# Editing an antibody against an ADF-H domain-containing protein

The target is an ADF-H domain-containing protein from Eurotiomycetidae, or possibly one domain of it: MLTPSSTRLIPGYTHSPPETKEQLRKFRLTTSRAKDAQARIYIIDAKNQEIRAQDDEVYTNMEDLADDLPESSPRFILLSHPLTLGDGRVSVPYVMLYYMPVNCNPSQRMMYAGAVELMRNTAEVNRVIEVHEDEDIISIKSQLGGTD

The starting antibody Fv, numbered sequentially along each chain (H: for heavy, L: for light, no prefix for the target): VH: DVQLQESGPSLVKPSQTLSLTCSVTGDSSGIYIWSWIRKFPGNRLEYMGYVELTGYINYNPSLKSRISITRDTSKNQYYLDLNSVTTEDTATYYCANLLFGYWGQGTLVTVSA VL: DIVLTQSPATLSVTPGNSVSLSCRASQSVSNYLHWYQQKSHESPRLLIKAASTLVSGIPSRFSGSGSGTDFTLSINSVETEDFGMYFCQQDNSQLITFGGGTKLEIK

Predicted complex (target, then binder):
């Protein structure tokens, strides 16, 4: 309820539909046993103010993923990436790449920056890595601790 | 329920620094970007700059040599410093989140000798 | 800088009639054009974002249309609380800019 002397605000600009939450949960569960990298792109549907998958594409190759990212629009990317660590152990980190290209306009930047925590919570992911260009994506293995 | 409130001096002398504080109270969860906008006499609005919670800053190029926007996240406060003011800097100053359309009530700052 | 030109500067209307307010951009802003209302002694209130998306809590008599350089805010059956200033704002360019405003007043 508004009070006469306060600025009334609408909390929760962007929301996560139940089907997006379920899709993310299933993606996480199915990727945990995959032998290859698995990545999926999520966007903010600005018209409906909701998070959704960009499409049904699942990327298994970081170069293909980088090639499909737009030059001027941000994306959220969920990535499961099997790695061999420096001590020889196998690890399968599950991270979010926050793709924020340098040519992004303020409207897009504000929208995605305002939704990072919502997306992280919706996807139930702890680690967020901000990336800006193709080279950051292609070389992501080294940031995750991989040697191969 | 989020409230934004600007505070600071209402009168500043030419050549001094105008310093304002935006205090954010209430449930600010999900709000990560704060902007400063000013409204001149005659109803002209001018974007000044914004800061993200991560520290990313965007400034109006016409103000870049004189403006500083900073934050103290522990106090949930956002600061505007505008150096070397002139009478042309007389305006009502607002802090805002432009994404959600949240604005403070504004504070009139007069620059006068 | 992208200049936003609003017309008319003043629009007089009898309550119950419908109006359209124009915002023209000096170069394309795609759909990154937003509309605000500001009444006397109040802060701006966001009405429409991204050219045509009605903000939650804003009456459905408000609507927005256009893309590129020509944008329109429409108010169907103006009510007495609608009188005040209306501004457009773009954030397609790195420099965010506002229009000069249209004053909506009672005829």
């Amino acid at each position: 309820m508004l009070t006469p002397s306060s600025t009334r605000l609408i909390p929760g600009y962007t929301h996560s539909p139940p089907e997006t939450k379920e899709q993310l949960r299933k993606f996480r569960l199915t990727t945990s046993r995959a032998k290859d990298a698995q990545a999926r792109i999520y966007i903010i549907d600005a018209k409906n103010q909701e998070i959704r998958a960009q499409d049904d594409e699942v990327y298994t190759n970081m170069e293909d993923l980088a090639d499909d990212l737009p030059e001027s629009s941000p994306r959220f990317i969920l990535l499961s990436h099997p790695l061999t660590l420096g001590d020889g152990r196998v690890s399968v980190p599950y991270v979010m790449l926050y793709y924020m290209p340098v040519n992004c306009n303020p409207s897009q930047r504000m929208m995605y920056a305002g939704a990072v925590e919502l997306m992280r919570n919706t996807a139930e992911v702890n680690r967020v890595i901000e990336v800006h260009e193709d080279e950051d994506i292609i070389s992501i293995k080294s940031q995750l601790g991989g040697t191969d | 329920d989020v409230q934004l409130q600007e505070s600071g001096p209402s009168l500043v002398k030419p050549s001094q620094t105008l310093s304002l504080t935006c205090s954010v109270t209430g449930d600010s969860s999900g709000i990560y970007i704060w902007s400063w906008i000013r409204k001149f006499p005659g109803n002209r609005l001018e974007y000044m700059g914004y800061v993200e919670l991560t520290g990313y800053i965007n400034y109006n190029p016409s103000l870049k040599s004189r403006i500083s926007i900073t934050r103290d996240t522990s106090k949930n406060q956002y600061y505007l410093d505008l150096n070397s003011v002139t009478t042309e800097d007389t305006a009502t100053y607002y802090c805002a989140n432009l994404l959600f359309g949240y604005w403070g009530q504004g504070t009139l700052v007069t620059v006068s000798a | 800088d992208i200049v936003l030109t609003q017309s008319p500067a003043t629009l007089s209307v009898t309550p119950g009639n419908s109006v359209s307010l124009s915002c023209r951009a000096s170069q394309s802003v795609s759909n990154y054009l937003h509309w605000y209302q500001q009444k006397s002694h109040e802060s701006p209130r966001l009405l429409i974002k991204a050219a045509s998306t009605l903000v939650s809590g804003i009456p459905s008599r408000f609507s927005g249309s256009g893309s590129g350089t020509d944008f329109t805010l429409s108010i169907n059956s103006v009510e007495t609380e609608d009188f005040g200033m209306y501004f457009c704002q773009q954030d397609n360019s790195q420099l965010i800019t506002f229009g000069g405003g249209t004053k909506l007043e009672i005829k």

Nothing here comes from a lab measurement: every structure and every outcome is a model's prediction.

## H:E52P

Q: Should I prioritize H:E52P when choosing which binders to make?

A: No, deprioritize it; predicted binding falls sharply. H:E52, in CDR-H2, forms a salt bridge with the target's R109. With proline there, the model cannot place the antibody reliably. Proline removes the charge and also restricts the backbone, which may distort the loop.

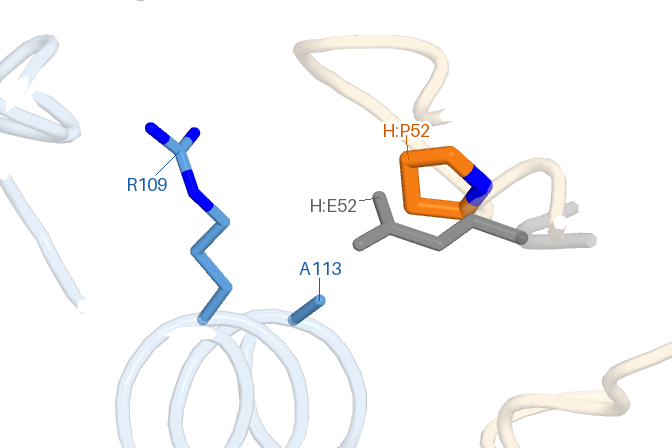
H:E52P beside R109 and A113, with the old side chain gray, the new one orange and target residues blue. Each close-up shows one of several predicted models, with close polar atoms joined by dashes; the text counts only contacts that most of the models share.

## L:S56P/L:S93D

Q: What happens to binding when the antibody carries L:S56P/L:S93D?

A: Binding probably deteriorates. In CDR-L2, L:S56 only grazes I10, while its proline replacement rests against P11. In CDR-L3, L:93 just brushes P106 as either residue, and L:Y32 gains contact with N105. These contacts do not explain the loss.

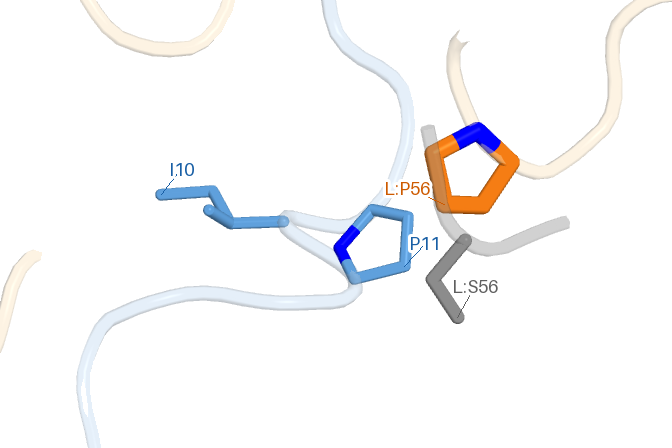
L:S56P beside the target's I10 and P11.

## H:Y50Q/L:D91Y/L:N92Q

Q: What is the net effect of altering the running best to give H:Y50Q/L:D91Y/L:N92Q?

A: A large net loss in predicted binding. Beforehand, H:Y50 in CDR-H2 lies against M110, while L:D91 and L:N92 in CDR-L3 hydrogen-bond to S107 and N105, respectively. The variant has no dependable bound arrangement. Tyrosine may be too bulky beside S107, but any of the edits could be responsible.

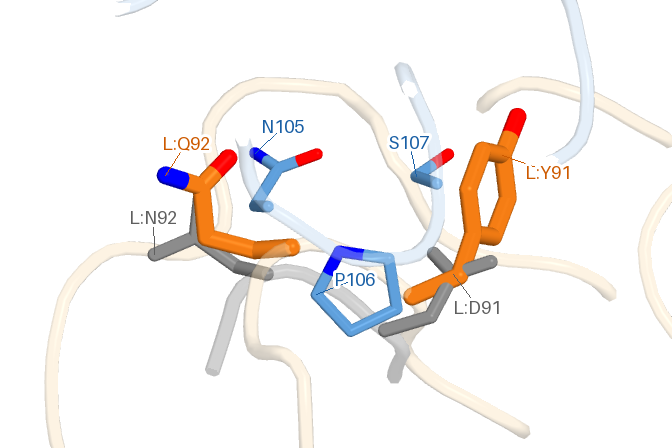
L:D91Y/L:N92Q overlaid on the earlier design's pose, near N105, P106 and S107.

## H:E52F/H:L98W

Q: Is H:E52F/H:L98W deleterious to binding?

A: No, it is predicted to be roughly neutral, and the starting design remains the running best. H:F52 trades the salt bridge for packing against R109 and A113. In CDR-H3, H:L98 touches M110, but tryptophan finds no lasting partner. The antibody also shifts, gaining contacts with P106 and losing touch with E117. Gains and losses may cancel.

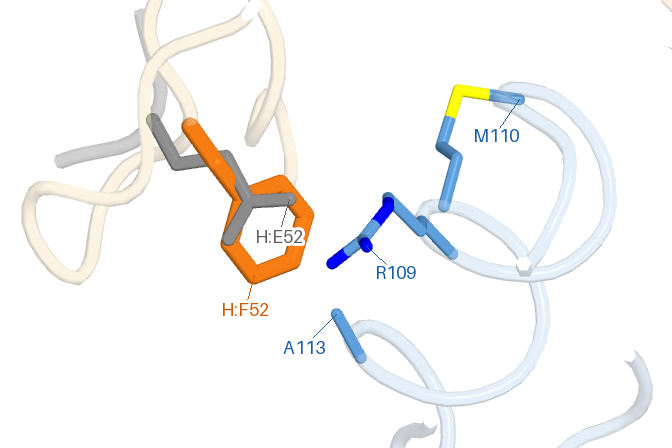
H:E52F near R109, M110 and A113, with the old binder overlaid on the new pose.

## H:Y102I

Q: Suppose H:Y102I is introduced. What happens to binding?

A: It likely improves, and this variant becomes the running best. In CDR-H3, H:Y102 lies against L9 and I10 and hydrogen-bonds to the I10 backbone. Isoleucine makes no consistent contact with the target. The tyrosine's interactions appear dispensable, though the contacts leave the gain unexplained.

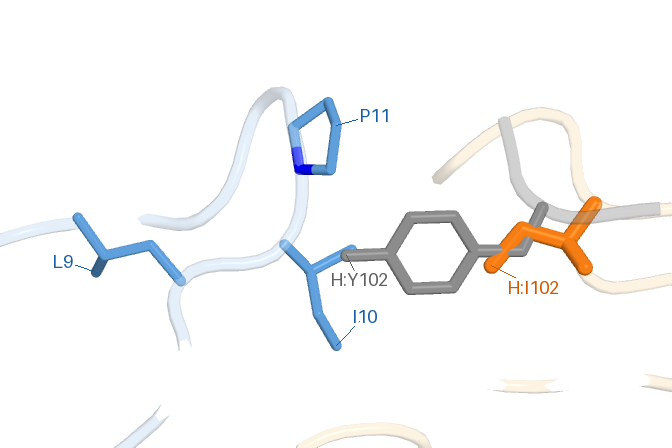
H:Y102I beside the target's L9, I10 and P11.

## L:Q94L

Q: Does L:Q94L deserve priority among the binders to make?

A: No; expected binding drops steeply. The side chain of L:Q94, in CDR-L3, hydrogen-bonds to the backbone of C104 in a target loop. Leucine is similar in size but lacks the polar amide, and the model no longer settles on a binding position. That bond may help anchor the light chain.

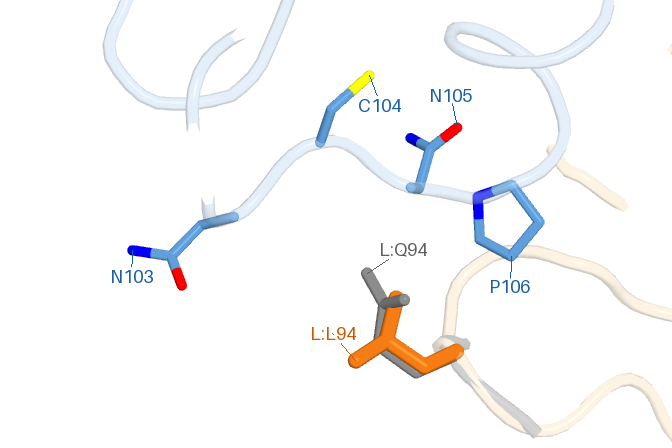
L:Q94L beside the target's N103, C104, N105 and P106.

## H:G30M/H:E52L

Q: How does binding respond when the antibody carries H:G30M/H:E52L?

A: Binding probably improves, and both edits join the running best. In CDR-H1, H:G30 hardly reaches G114, whereas methionine extends to Y13. H:L52 replaces the salt bridge with packing against R109 and A113. Alanine's methyl group and arginine's hydrocarbon stem plausibly suit a nonpolar neighbour, although neither edit can be credited alone.

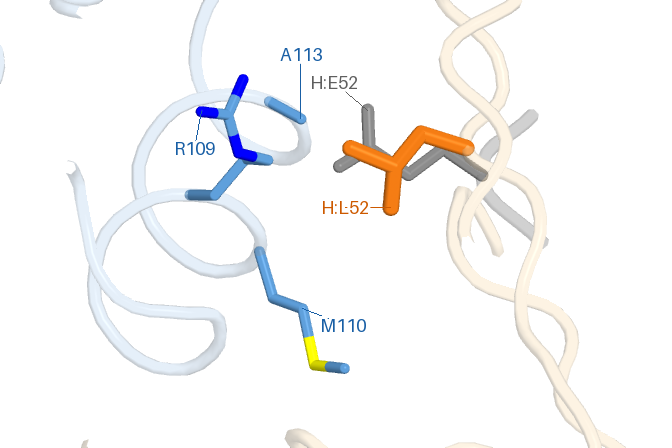
H:E52L beside the target's R109, M110 and A113.

## H:Y50E

Q: What is the net effect of adding H:Y50E to the running best?

A: A large net loss in modelled binding. H:Y50 sits against P106 and M110, and with glutamate the complex becomes uncertain. Both partners are nonpolar, so they probably suit an aromatic ring better than a charge that is costly to pull out of water.

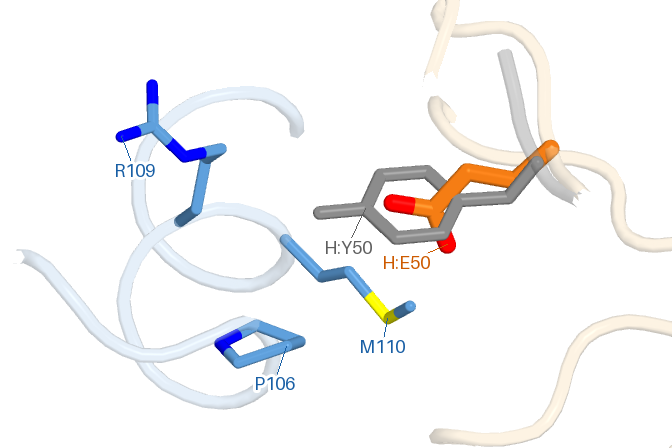
H:Y50E overlaid on the earlier design's pose, near P106, R109 and M110.

## H:L52Q/H:Y56L

Q: Is H:L52Q/H:Y56L harmful to binding?

A: Yes, it is predicted to be very harmful. In CDR-H2, H:L52 covers R109 and A113, and H:Y56 also leans on R109. Afterwards, H:Q52 merely skims A113, H:L56 has no stable contact, and the antibody moves. Lost packing around the arginine is a likely cause, with each edit's share unknown.

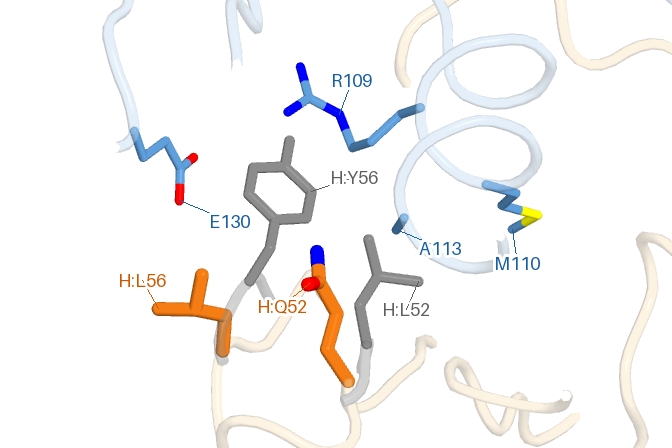
H:L52Q/H:Y56L with the target's R109, M110, A113 and E130.

## H:I33V

Q: Suppose the binder takes on H:I33V. How does it fare?

A: Binding likely improves, and the edit is carried forward. This CDR-H1 position meets M110 as either isoleucine or valine. Valine keeps the branched, nonpolar shape with one carbon fewer and may fit more comfortably, but the contacts themselves show no difference.

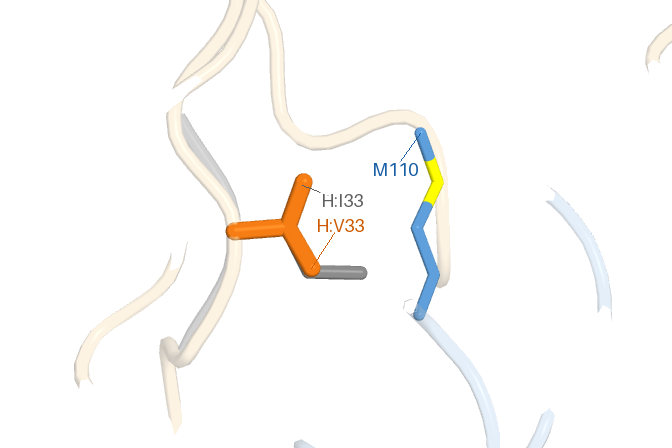
H:I33V beside the target's M110.

## H:L99N/H:F100W/L:V55I

Q: Should I prioritize making H:L99N/H:F100W/L:V55I?

A: Yes; predicted binding rises, and all three edits enter the running best. In CDR-H3, H:N99 keeps contact with M110 but gives up M111, while the larger ring of H:W100 retains P11 and G12 and adds L9. In CDR-L2, L:I55 keeps P11, reaches L9 and hydrogen-bonds through its backbone to R8.

Nearby, L:L54 now lies against R8 and pairs its backbone with that of L9, and the backbone of L:I58 bonds to R8. A closer hold on the target's N-terminal loop plausibly explains the gain, which belongs to the edits as a group.

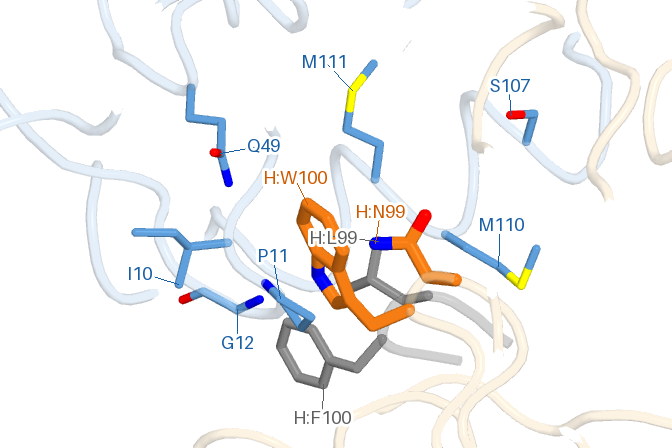
H:L99N/H:F100W with target residues including P11, G12, M110 and M111.

## L:N92S/L:S93N

Q: What happens to binding with L:N92S/L:S93N in place?

A: It probably deteriorates a great deal. L:N92 hydrogen-bonds to N105, which the shorter serine scarcely reaches. L:N93 brushes P106, as its predecessor does, and adds only a glancing contact with N105. Moving asparagine one place along CDR-L3 apparently fails to replace the lost bond.

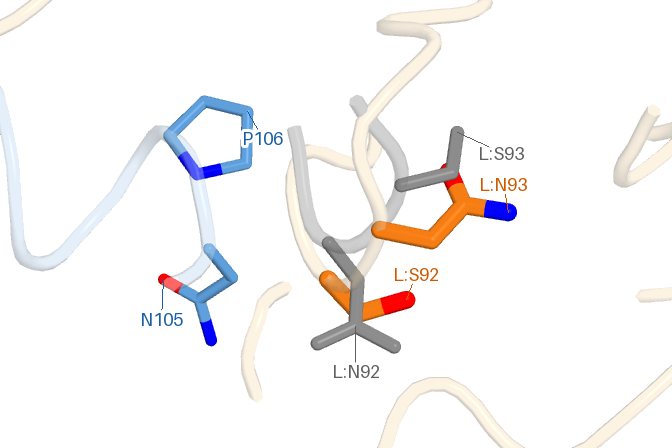
L:N92S/L:S93N beside the target's N105 and P106.

## L:L54P/L:I55L/L:D91A

Q: What is the net effect of L:L54P/L:I55L/L:D91A on the running best?

A: A large net loss in computed binding. L:A91 still sits against S107 and bonds to it through the backbone, though aspartate's side-chain bond is gone. Both edited CDR-L2 residues let go of the N-terminal loop. The antibody shifts, L:K49 and L:T53 lose L9, and H:W100 swaps P11 for Y13.

New contacts from L:Y32 and L:S56 do not appear to compensate. Proline, which has no backbone NH, may upset the pairing with L9, but this variant does not isolate it.

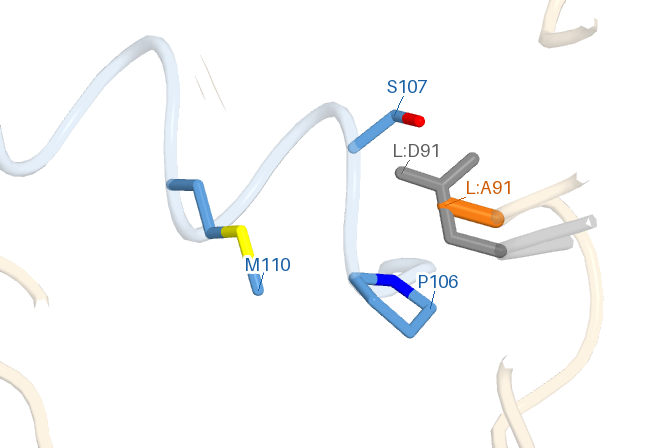
L:D91A beside the target's P106, S107 and M110.

## H:Y32S/H:L98A/L:N92Q

Q: Is H:Y32S/H:L98A/L:N92Q deleterious to binding?

A: Yes, strongly so in the prediction. In CDR-H1, the ring of H:Y32 lies over A113 and G114, which serine only grazes. H:A98 still meets M110, and L:Q92 keeps the hydrogen bond to N105. The antibody repositions, losing contacts with L9 and P11. Smaller side chains may support it less well against the helix, though the edits' effects cannot be separated.

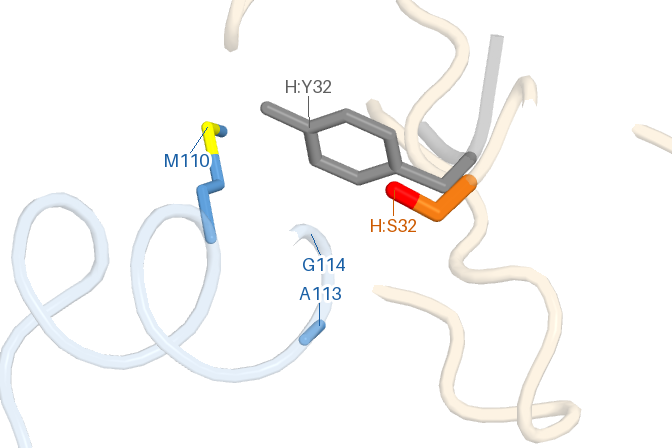
H:Y32S beside the target's M110, A113 and G114.

## The final design

The overall best carries H:G30M/H:I33V/H:E52L/H:L99N/H:F100W/H:Y102I/L:V55I. It is predicted to bind far better than the starting design, with a confidently modelled interface.

Its sequence: VH: DVQLQESGPSLVKPSQTLSLTCSVTGDSSMIYVWSWIRKFPGNRLEYMGYVLLTGYINYNPSLKSRISITRDTSKNQYYLDLNSVTTEDTATYYCANLNWGIWGQGTLVTVSA VL: DIVLTQSPATLSVTPGNSVSLSCRASQSVSNYLHWYQQKSHESPRLLIKAASTLISGIPSRFSGSGSGTDFTLSINSVETEDFGMYFCQQDNSQLITFGGGTKLEIK

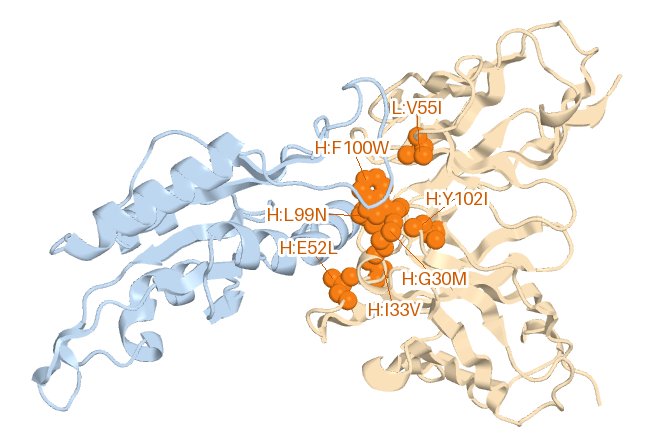
The whole final complex, with the target pale blue, the binder pale orange and side chains that differ from the start as orange spheres.

## What this target wants from a binder

Along the helical surface from P106 to G114, the predictions favor mostly nonpolar packing: tyrosines at H:32, H:50 and H:56, a compact valine at H:33, and leucines at H:52 and H:98. R109 needs no salt bridge from H:52, apparently provided that side chains pack around it.

From C104 to S107, they favor hydrogen bonds from L:D91, L:N92 and L:Q94. At the N-terminal loop, R8 to G12, they favor backbone bonds from CDR-L2 together with hydrophobic side chains at H:30, H:100, L:54 and L:55. Isoleucine is preferred to tyrosine at H:102.

The clearest things to avoid are proline at H:52, glutamate at H:50 and leucine at L:94. With less certainty, because those edits come in combinations, the predictions also disfavor proline in CDR-L2, shortening L:N92, and removing the rings at H:32 and H:56.